The target is YukD, a WXG100 secretion system protein from Pseudobutyrivibrio: MNEKVVMIFHLGEKSVDIEAPLDITANEFVLGINTGFNLGLDLNNPDENFLRAENPVALVKGEKTLAELGLRNGTSIFAPQR

The starting antibody Fv, numbered sequentially along each chain, is: VH: DVQLQESGPSLVKPSQTLSLTCSVTGDSIKNYFESWIRKFPGNRLEYMGYVFLYGIAVYNPSLKSRISITRDTSKNQYYLDLNSVTTEDTATYYCANLLWGYWGQGTLVTVSA VL: DIVLTQSPATLSVTPGNSVSLSCRASQSVPYGRHWYQQKSHESPRLLIKFLDSATSGIPSRFSGSGSGTDFTLSINSVETEDFGMYFCQQAYFENGTFGGGTKLEIK

In silico complex, binder last:
Amino acid sequence: MNEKVVMIFHLGEKSVDIEAPLDITANEFVLGINTGFNLGLDLNNPDENFLRAENPVALVKGEKTLAELGLRNGTSIFAPQR
Amino acid sequence: DVQLQESGPSLVKPSQTLSLTCSVTGDSIKNYFESWIRKFPGNRLEYMGYVFLYGIAVYNPSLKSRISITRDTSKNQYYLDLNSVTTEDTATYYCANLLWGYWGQGTLVTVSA
Amino acid sequence: DIVLTQSPATLSVTPGNSVSLSCRASQSVPYGRHWYQQKSHESPRLLIKFLDSATSGIPSRFSGSGSGTDFTLSINSVETEDFGMYFCQQAYFENGTFGGGTKLEIK
Repeated sequence: MNEKVVMIFHLGEKSVDIEAPLDITANEFVLGINTGFNLGLDLNNPDENFLRAENPVALVKGEKTLAELGLRNGTSIFAPQR
Repeated sequence: DVQLQESGPSLVKPSQTLSLTCSVTGDSIKNYFESWIRKFPGNRLEYMGYVFLYGIAVYNPSLKSRISITRDTSKNQYYLDLNSVTTEDTATYYCANLLWGYWGQGTLVTVSA
Repeated sequence: DIVLTQSPATLSVTPGNSVSLSCRASQSVPYGRHWYQQKSHESPRLLIKFLDSATSGIPSRFSGSGSGTDFTLSINSVETEDFGMYFCQQAYFENGTFGGGTKLEIK
């Protein structure tokens, strides 16, 4: 029963479609994206331990699931600005 | 020592789904980046897709309407499904952990009527 | 779509000589540039990751270098065991693409 959605991860000037299960936590998703794309984010640094979403606008951090944050097909995901 | 081994049919008919299994021994896959790569006749390699931690997947755009890569951490396996195959999908299929540089032996799949 | 062009397609070399293998990307690739070796009847193995980092167990005669569009694999003093296929890869765009390969063969 794991619903998956296709989201758009924005990496510089490019974007990549990603498929993710909605029942993982925001923190798990952040770790997965950081390691999967080799972003090099320091997840012990509060300026770097999150992602940003649009559609809906959300901070992707913490123990809520992606479903609880309202993430859906077509959600855009951005790394922290540095 | 980590080893990866592909298994599945060696012959698939056009329009069917190609289903392959990658079995991993020597370590748990729950913390690894897993991928499928295929080598066509004539030595061209094509990167098919990845499964990241927590089941996050990214696919080659040329395949994204036909491909699914999944995993089962309790069986220490990950899986490739490629739908609606044609003879152009004939290739040697490899599973790999590209972060660590481990590749399976490869399995030749022929798509033929 | 990003294209990686490897040159030359075939490189004949006498053992003991040094060679460079070229890979050119159709767009700048900021990271995720790798080199693989595949000998006859073997699976590919990763030689150089992230442009210039040799993997464990790779002889020091292999080195990588390059810029955003140009990747080079250098082999100083080629040995007979080095003959085979070499592939570059970019793993930044669209989950990666491979070059068409360079065959290194004895002259």

All structures and effects here come from comparing computed models, not from measurement.

The first variant makes the heavy-chain change G55T in CDR-H2, where glycine grazes the target's Lys4, Glu19 and Pro21. Predicted binding drops sharply. No reliable pose emerges; the loop may need glycine's small size or backbone flexibility.

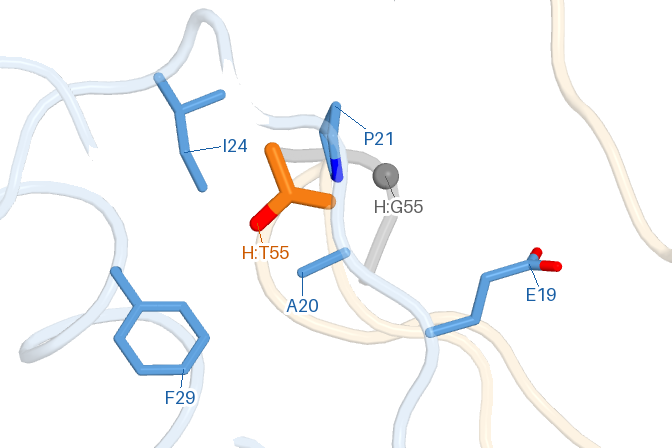
Heavy-chain G55T is overlaid on the earlier pose, old residue gray and new orange, with target Glu19, Pro21 and Ile24 in blue. Throughout, dashed lines are the polar contacts of just the one model drawn; the text goes by what most predictions agree on, which may be fewer bonds.

Next come heavy-chain F52D and Y54W with light-chain F50Y. Heavy-chain Phe52 rests on target Gly36 and Phe37, and heavy-chain Tyr54 on target Ile24, Glu28 and Leu31; light-chain Phe50 has no steady partner. This variant is predicted to be a far weaker binder than the start. The pose shifts: the new aspartate and tryptophan only brush target Asn38 and Leu39, while the tyrosine meets target Ile18 and Glu19. A charge may suit the original nonpolar patch poorly.

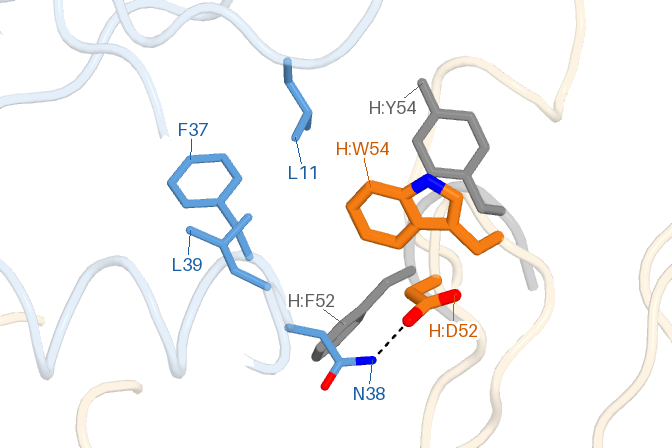
Heavy-chain Y54W and F52D appear near target Asn38 and Leu39, with the old binder overlaid on the new pose.

Heavy-chain Y54F removes the hydroxyl from the ring against target Glu28. It comes with light-chain A91P, at a noncontacting position, and Y92N, whose tyrosine grazes target Leu11. These changes are expected to impair binding severely. The binder cannot be placed reliably, so contacts do not identify the cause.

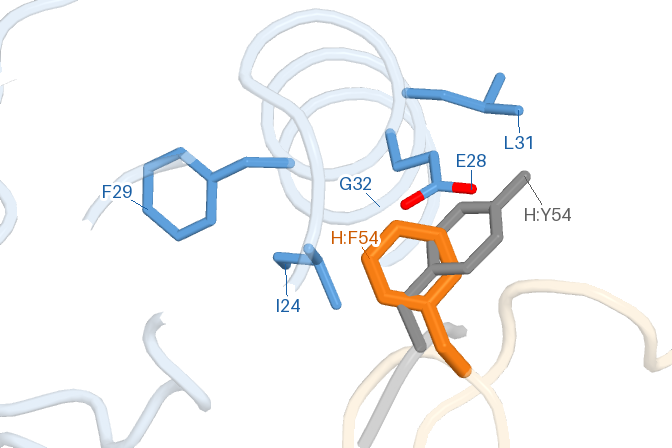
Heavy-chain Y54F is shown with target Ile24, Glu28 and Leu31.

Heavy-chain F33Q and V58E replace residues touching target Gly36 and target Ile18 and Phe37, respectively, while light-chain Y31L alters a noncontacting one. Computed binding falls steeply. The pose is uncertain, but polar groups plausibly fit this hydrophobic surface badly.

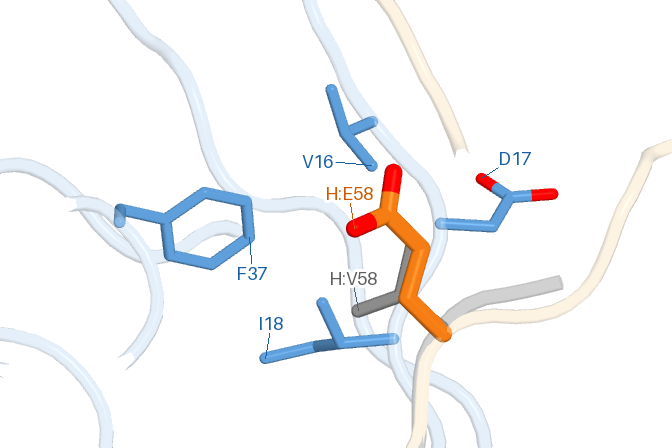
Heavy-chain V58E is shown with target Asp17, Ile18 and Phe37.

Heavy-chain K30T replaces a CDR-H1 lysine with no lasting target contact. The variant is predicted to bind about as well as the start, which is retained. Threonine also finds no partner, which likely explains the indifference.

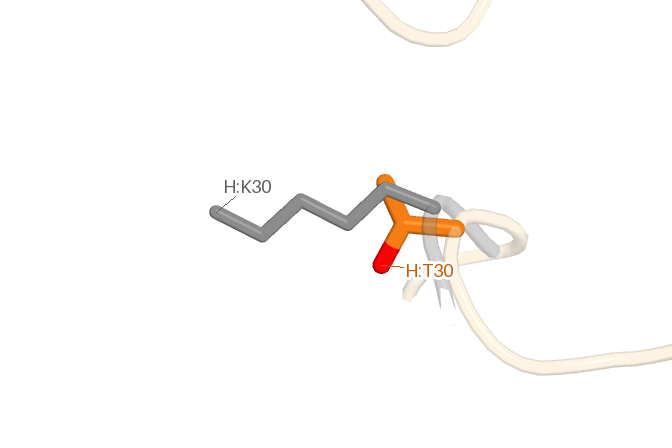
Heavy-chain K30T has no target residue close enough to draw.

Heavy-chain L53K and Y54K replace residues lying against target Leu31, and light-chain F93Y alters a ring against target Lys14. Together they greatly weaken modelled binding. No dependable pose results; the lysines may cover the target helix less well than leucine and tyrosine.

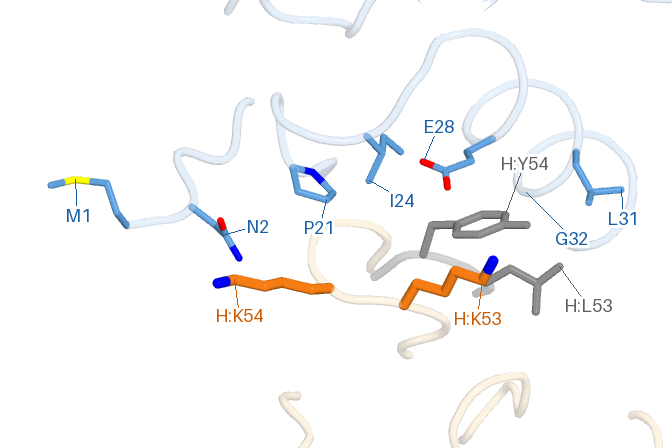
Heavy-chain L53K and Y54K are overlaid on the earlier pose near target Ile24, Glu28 and Leu31.

Heavy-chain F52W alone enlarges the ring on target Gly36 and Phe37. Modelled binding drops sharply. The placement becomes uncertain, suggesting that tryptophan is too bulky here.

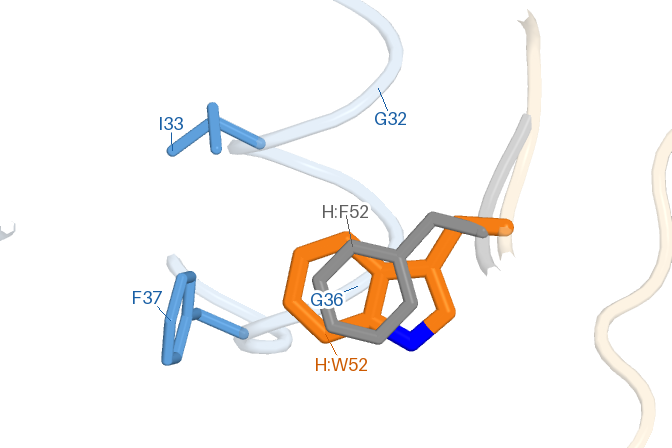
Heavy-chain F52W is shown with target Gly36 and Phe37.

Heavy-chain F52N and V58Y change residues touching target Phe37, while light-chain Y92W enlarges the ring near target Leu11. This is expected to be a much weaker binder than the start. With no trustworthy pose, lost hydrophobic contact and crowding are only possible explanations.

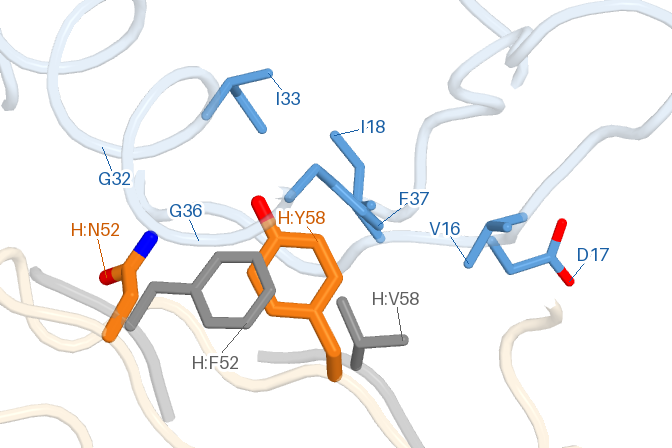
Heavy-chain V58Y and F52N are overlaid on the earlier pose near target Ile18, Gly36 and Phe37.

Heavy-chain Y54H, I56Y and A57R come together. The old tyrosine and isoleucine share target Ile24, the isoleucine also meets target Phe29, Gly32 and Ile33, and the alanine forms a backbone-to-backbone hydrogen bond with target Glu19. The changes badly impair computed binding. No clear pose emerges; tyrosine may overfill the isoleucine's niche.

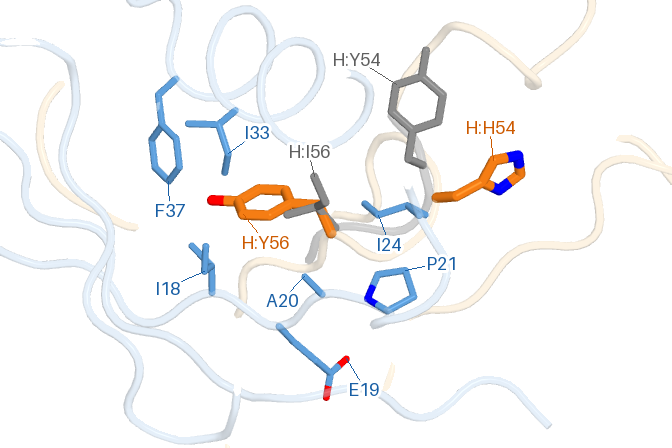
Heavy-chain I56Y and Y54H are overlaid on the earlier pose near target Ile24 and Ile33.

Heavy-chain F33I, A57L and V58L alter residues contacting, in turn, the target's Gly36, its Glu19, and its Ile18 and Phe37. Predicted binding rises, making this the best design so far. Heavy-chain Leu57 keeps the backbone bond and adds side-chain contact with target Glu19, while heavy-chain Leu58 meets target Val16 and Phe37. Heavy-chain Ile33 only skims the helix, and heavy-chain Tyr59 loses its hydrogen bond to target Glu19. Better coverage of the target strand may outweigh these losses.

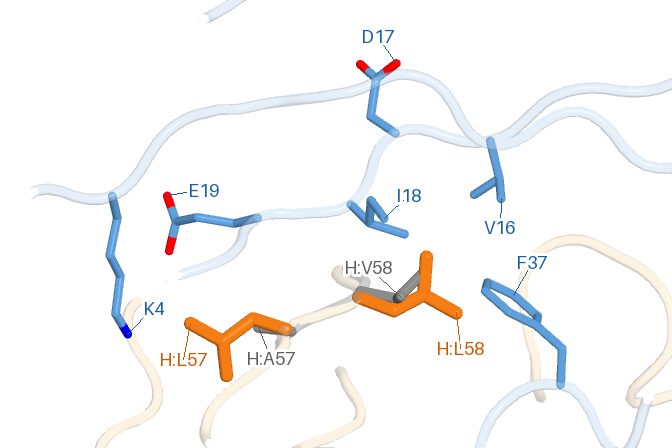
Heavy-chain V58L and A57L are shown with target Val16, Glu19 and Phe37.

On this background come heavy-chain F52T and Y59W with light-chain F93W. The old residues respectively touch target Gly36 and Phe37, graze target Glu19, and lie along target Lys14 to Val16. The variant is predicted to be far weaker than the best design so far. Its pose is unresolved; threonine may offer too little nonpolar surface, or the tryptophans too much bulk.

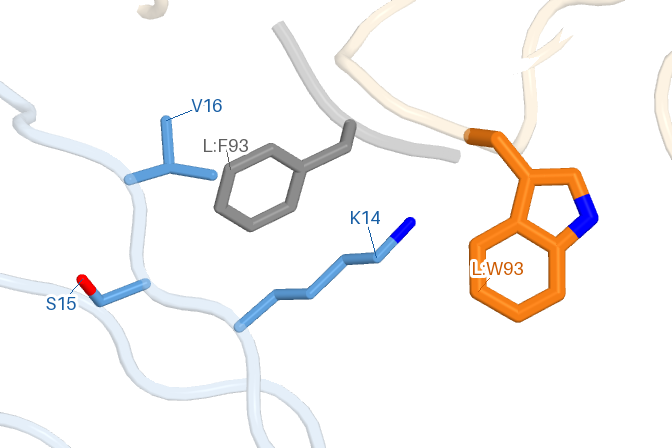
Light-chain F93W is shown with target Lys14, Ser15 and Val16.

Light-chain A91P now appears alone, replacing a CDR-L3 alanine without steady target contact. It is predicted to improve binding and is carried forward. Proline makes no contact either, but light-chain Tyr31 and Tyr92 gain hydrogen bonds to the backbone of target Phe37 and Gly36, respectively, the latter tyrosine leaving target Leu11. Light-chain Pro30 also reaches target Lys14. The new proline may hold its loop in a favorable shape.

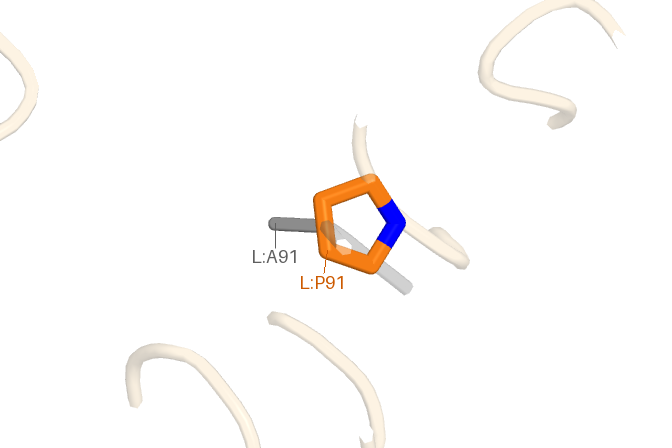
Light-chain A91P has no target residue close enough to draw.

Heavy-chain I56Q replaces the isoleucine against target Phe29 and Ile33. Alongside it, light-chain Y92E replaces the tyrosine bonded to target Gly36, and light-chain E94S a glutamate salt-bridged to target Lys14. Expected binding falls steeply. No reliable pose remains, plausibly because hydrophobic and charged anchors disappear together.

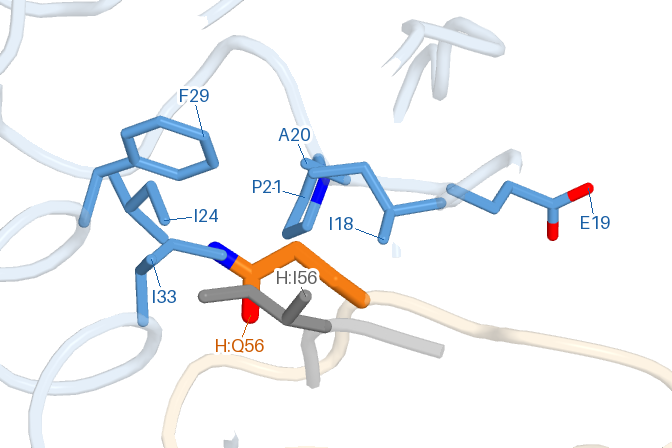
Heavy-chain I56Q is overlaid on the earlier pose near target Ile24, Phe29 and Ile33.

Heavy-chain Y54L and G55I replace the ring on target Leu31 and the glycine near target Pro21; light-chain S28G removes a serine grazing target Lys14. This variant is expected to bind far more weakly than the best design so far. Its placement is unclear, though the result again fits a need for that glycine.

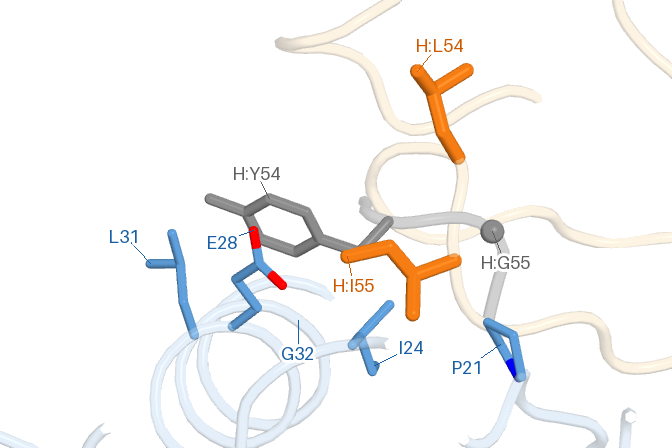
Heavy-chain G55I and Y54L are shown with target Pro21, Ile24 and Leu31.

Heavy-chain I56N joins light-chain F50Y and Y92K, at positions whose target partners include Ile33, Asn38 and Gly36, respectively. The set greatly harms modelled binding. The pose is uncertain, but asparagine, like glutamine, seems too polar for the isoleucine's niche.

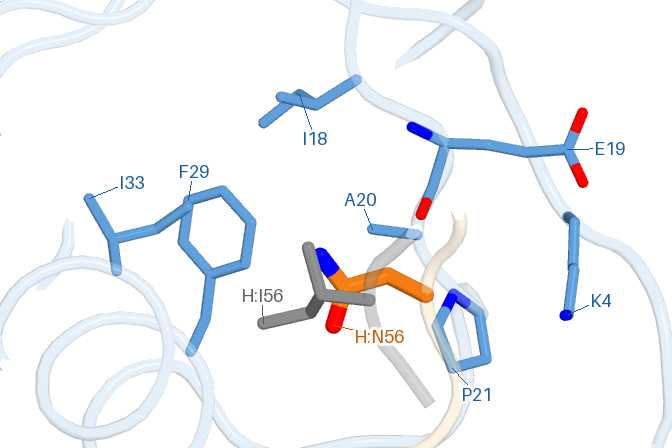
Heavy-chain I56N is overlaid on the earlier pose near target Phe29 and Ile33.

Heavy-chain F52L replaces the ring on target Gly36 and Phe37, while heavy-chain L99D and W100T alter noncontacting CDR-H3 residues. Predicted binding rises, and all three are kept. The leucine preserves both contacts, heavy-chain Leu58 gains target Ile18, and light-chain Phe93 gains target Phe37, although heavy-chain Ile33 loses target Thr35. A smaller hydrophobic residue may let its neighbors settle closer, but the CDR-H3 changes could also contribute.

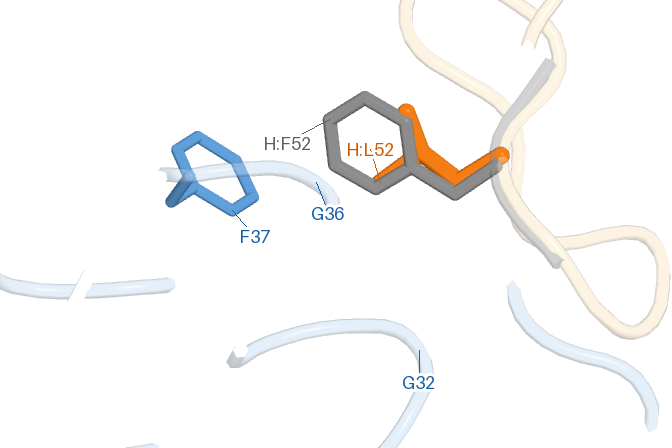
Heavy-chain F52L is shown with target Gly32, Gly36 and Phe37.

Heavy-chain K30T, still outside the interface, joins heavy-chain Y54G and light-chain Y92R, which replace the tyrosines around target Leu31 and Gly36. The variant is predicted to be a weaker binder than the best design so far. Glycine only brushes target Pro21 and Ile24, while arginine keeps the hydrogen bond to target Gly36 without the ring's packing. Light-chain Tyr31 also loses its bond to target Phe37. New contacts from neighboring CDR-H2 residues apparently cannot compensate.

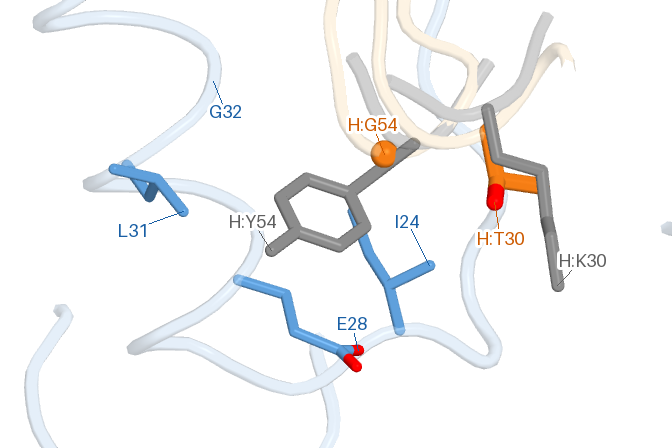
Heavy-chain Y54G and K30T are shown with target Ile24, Glu28 and Leu31.

Light-chain G32N and N95S, both at noncontacting positions, accompany light-chain Y92R, again replacing the ring on target Gly36 and Phe37. These changes are expected to impair binding. Arginine retains the hydrogen bond but not the packing, and heavy-chain Leu52 and Leu58 lose target Phe37 and Ile18, respectively. The repeated pattern suggests that the ring matters, though no variant isolates it.

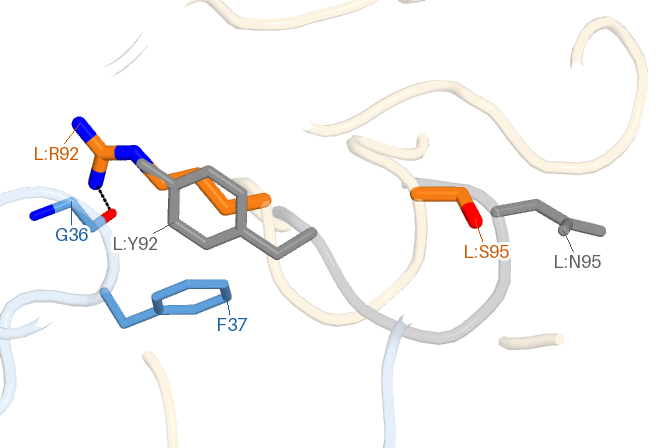
Light-chain Y92R and N95S are shown with target Gly36 and Phe37.

The best design overall, predicted to bind far better than the start, carries heavy-chain F33I, F52L, A57L, V58L, L99D and W100T with light-chain A91P: VH: DVQLQESGPSLVKPSQTLSLTCSVTGDSIKNYIESWIRKFPGNRLEYMGYVLLYGILLYNPSLKSRISITRDTSKNQYYLDLNSVTTEDTATYYCANLDTGYWGQGTLVTVSA VL: DIVLTQSPATLSVTPGNSVSLSCRASQSVPYGRHWYQQKSHESPRLLIKFLDSATSGIPSRFSGSGSGTDFTLSINSVETEDFGMYFCQQPYFENGTFGGGTKLEIK

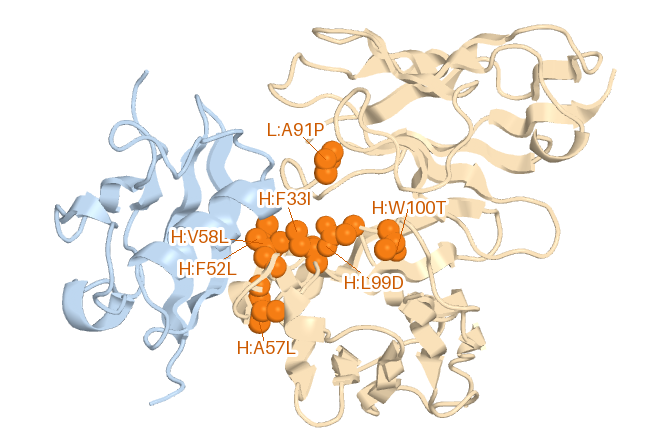
The final complex shows the target in pale blue, the binder in pale orange and the changed side chains as orange spheres.

The predictions favor a largely hydrophobic CDR-H2 spanning the target's helix and strand. On the heavy chain, this means Leu52 against target Gly36 and Phe37, Tyr54 over target Ile24, Glu28 and Leu31, glycine at 55, and Ile56 against target Phe29 and Ile33. Heavy-chain Leu57 pairs its backbone with target Glu19, heavy-chain Leu58 covers target Val16, Ile18 and Phe37, and heavy-chain Lys64 forms a salt bridge with target Asp17.

On the light chain, they favor Pro91, with Tyr31 and Tyr92 hydrogen-bonding to the target backbone and joining light-chain Phe50 and Phe93 around target Phe37. Light-chain Glu94 supplies a countercharge for target Lys14.

The clearest things to avoid are threonine at heavy-chain 55 and tryptophan at heavy-chain 52, each tested alone. Combined changes also argue, less directly, against polar residues at heavy-chain 52, 56 and 58, and against giving up heavy-chain Tyr54 or light-chain Tyr92.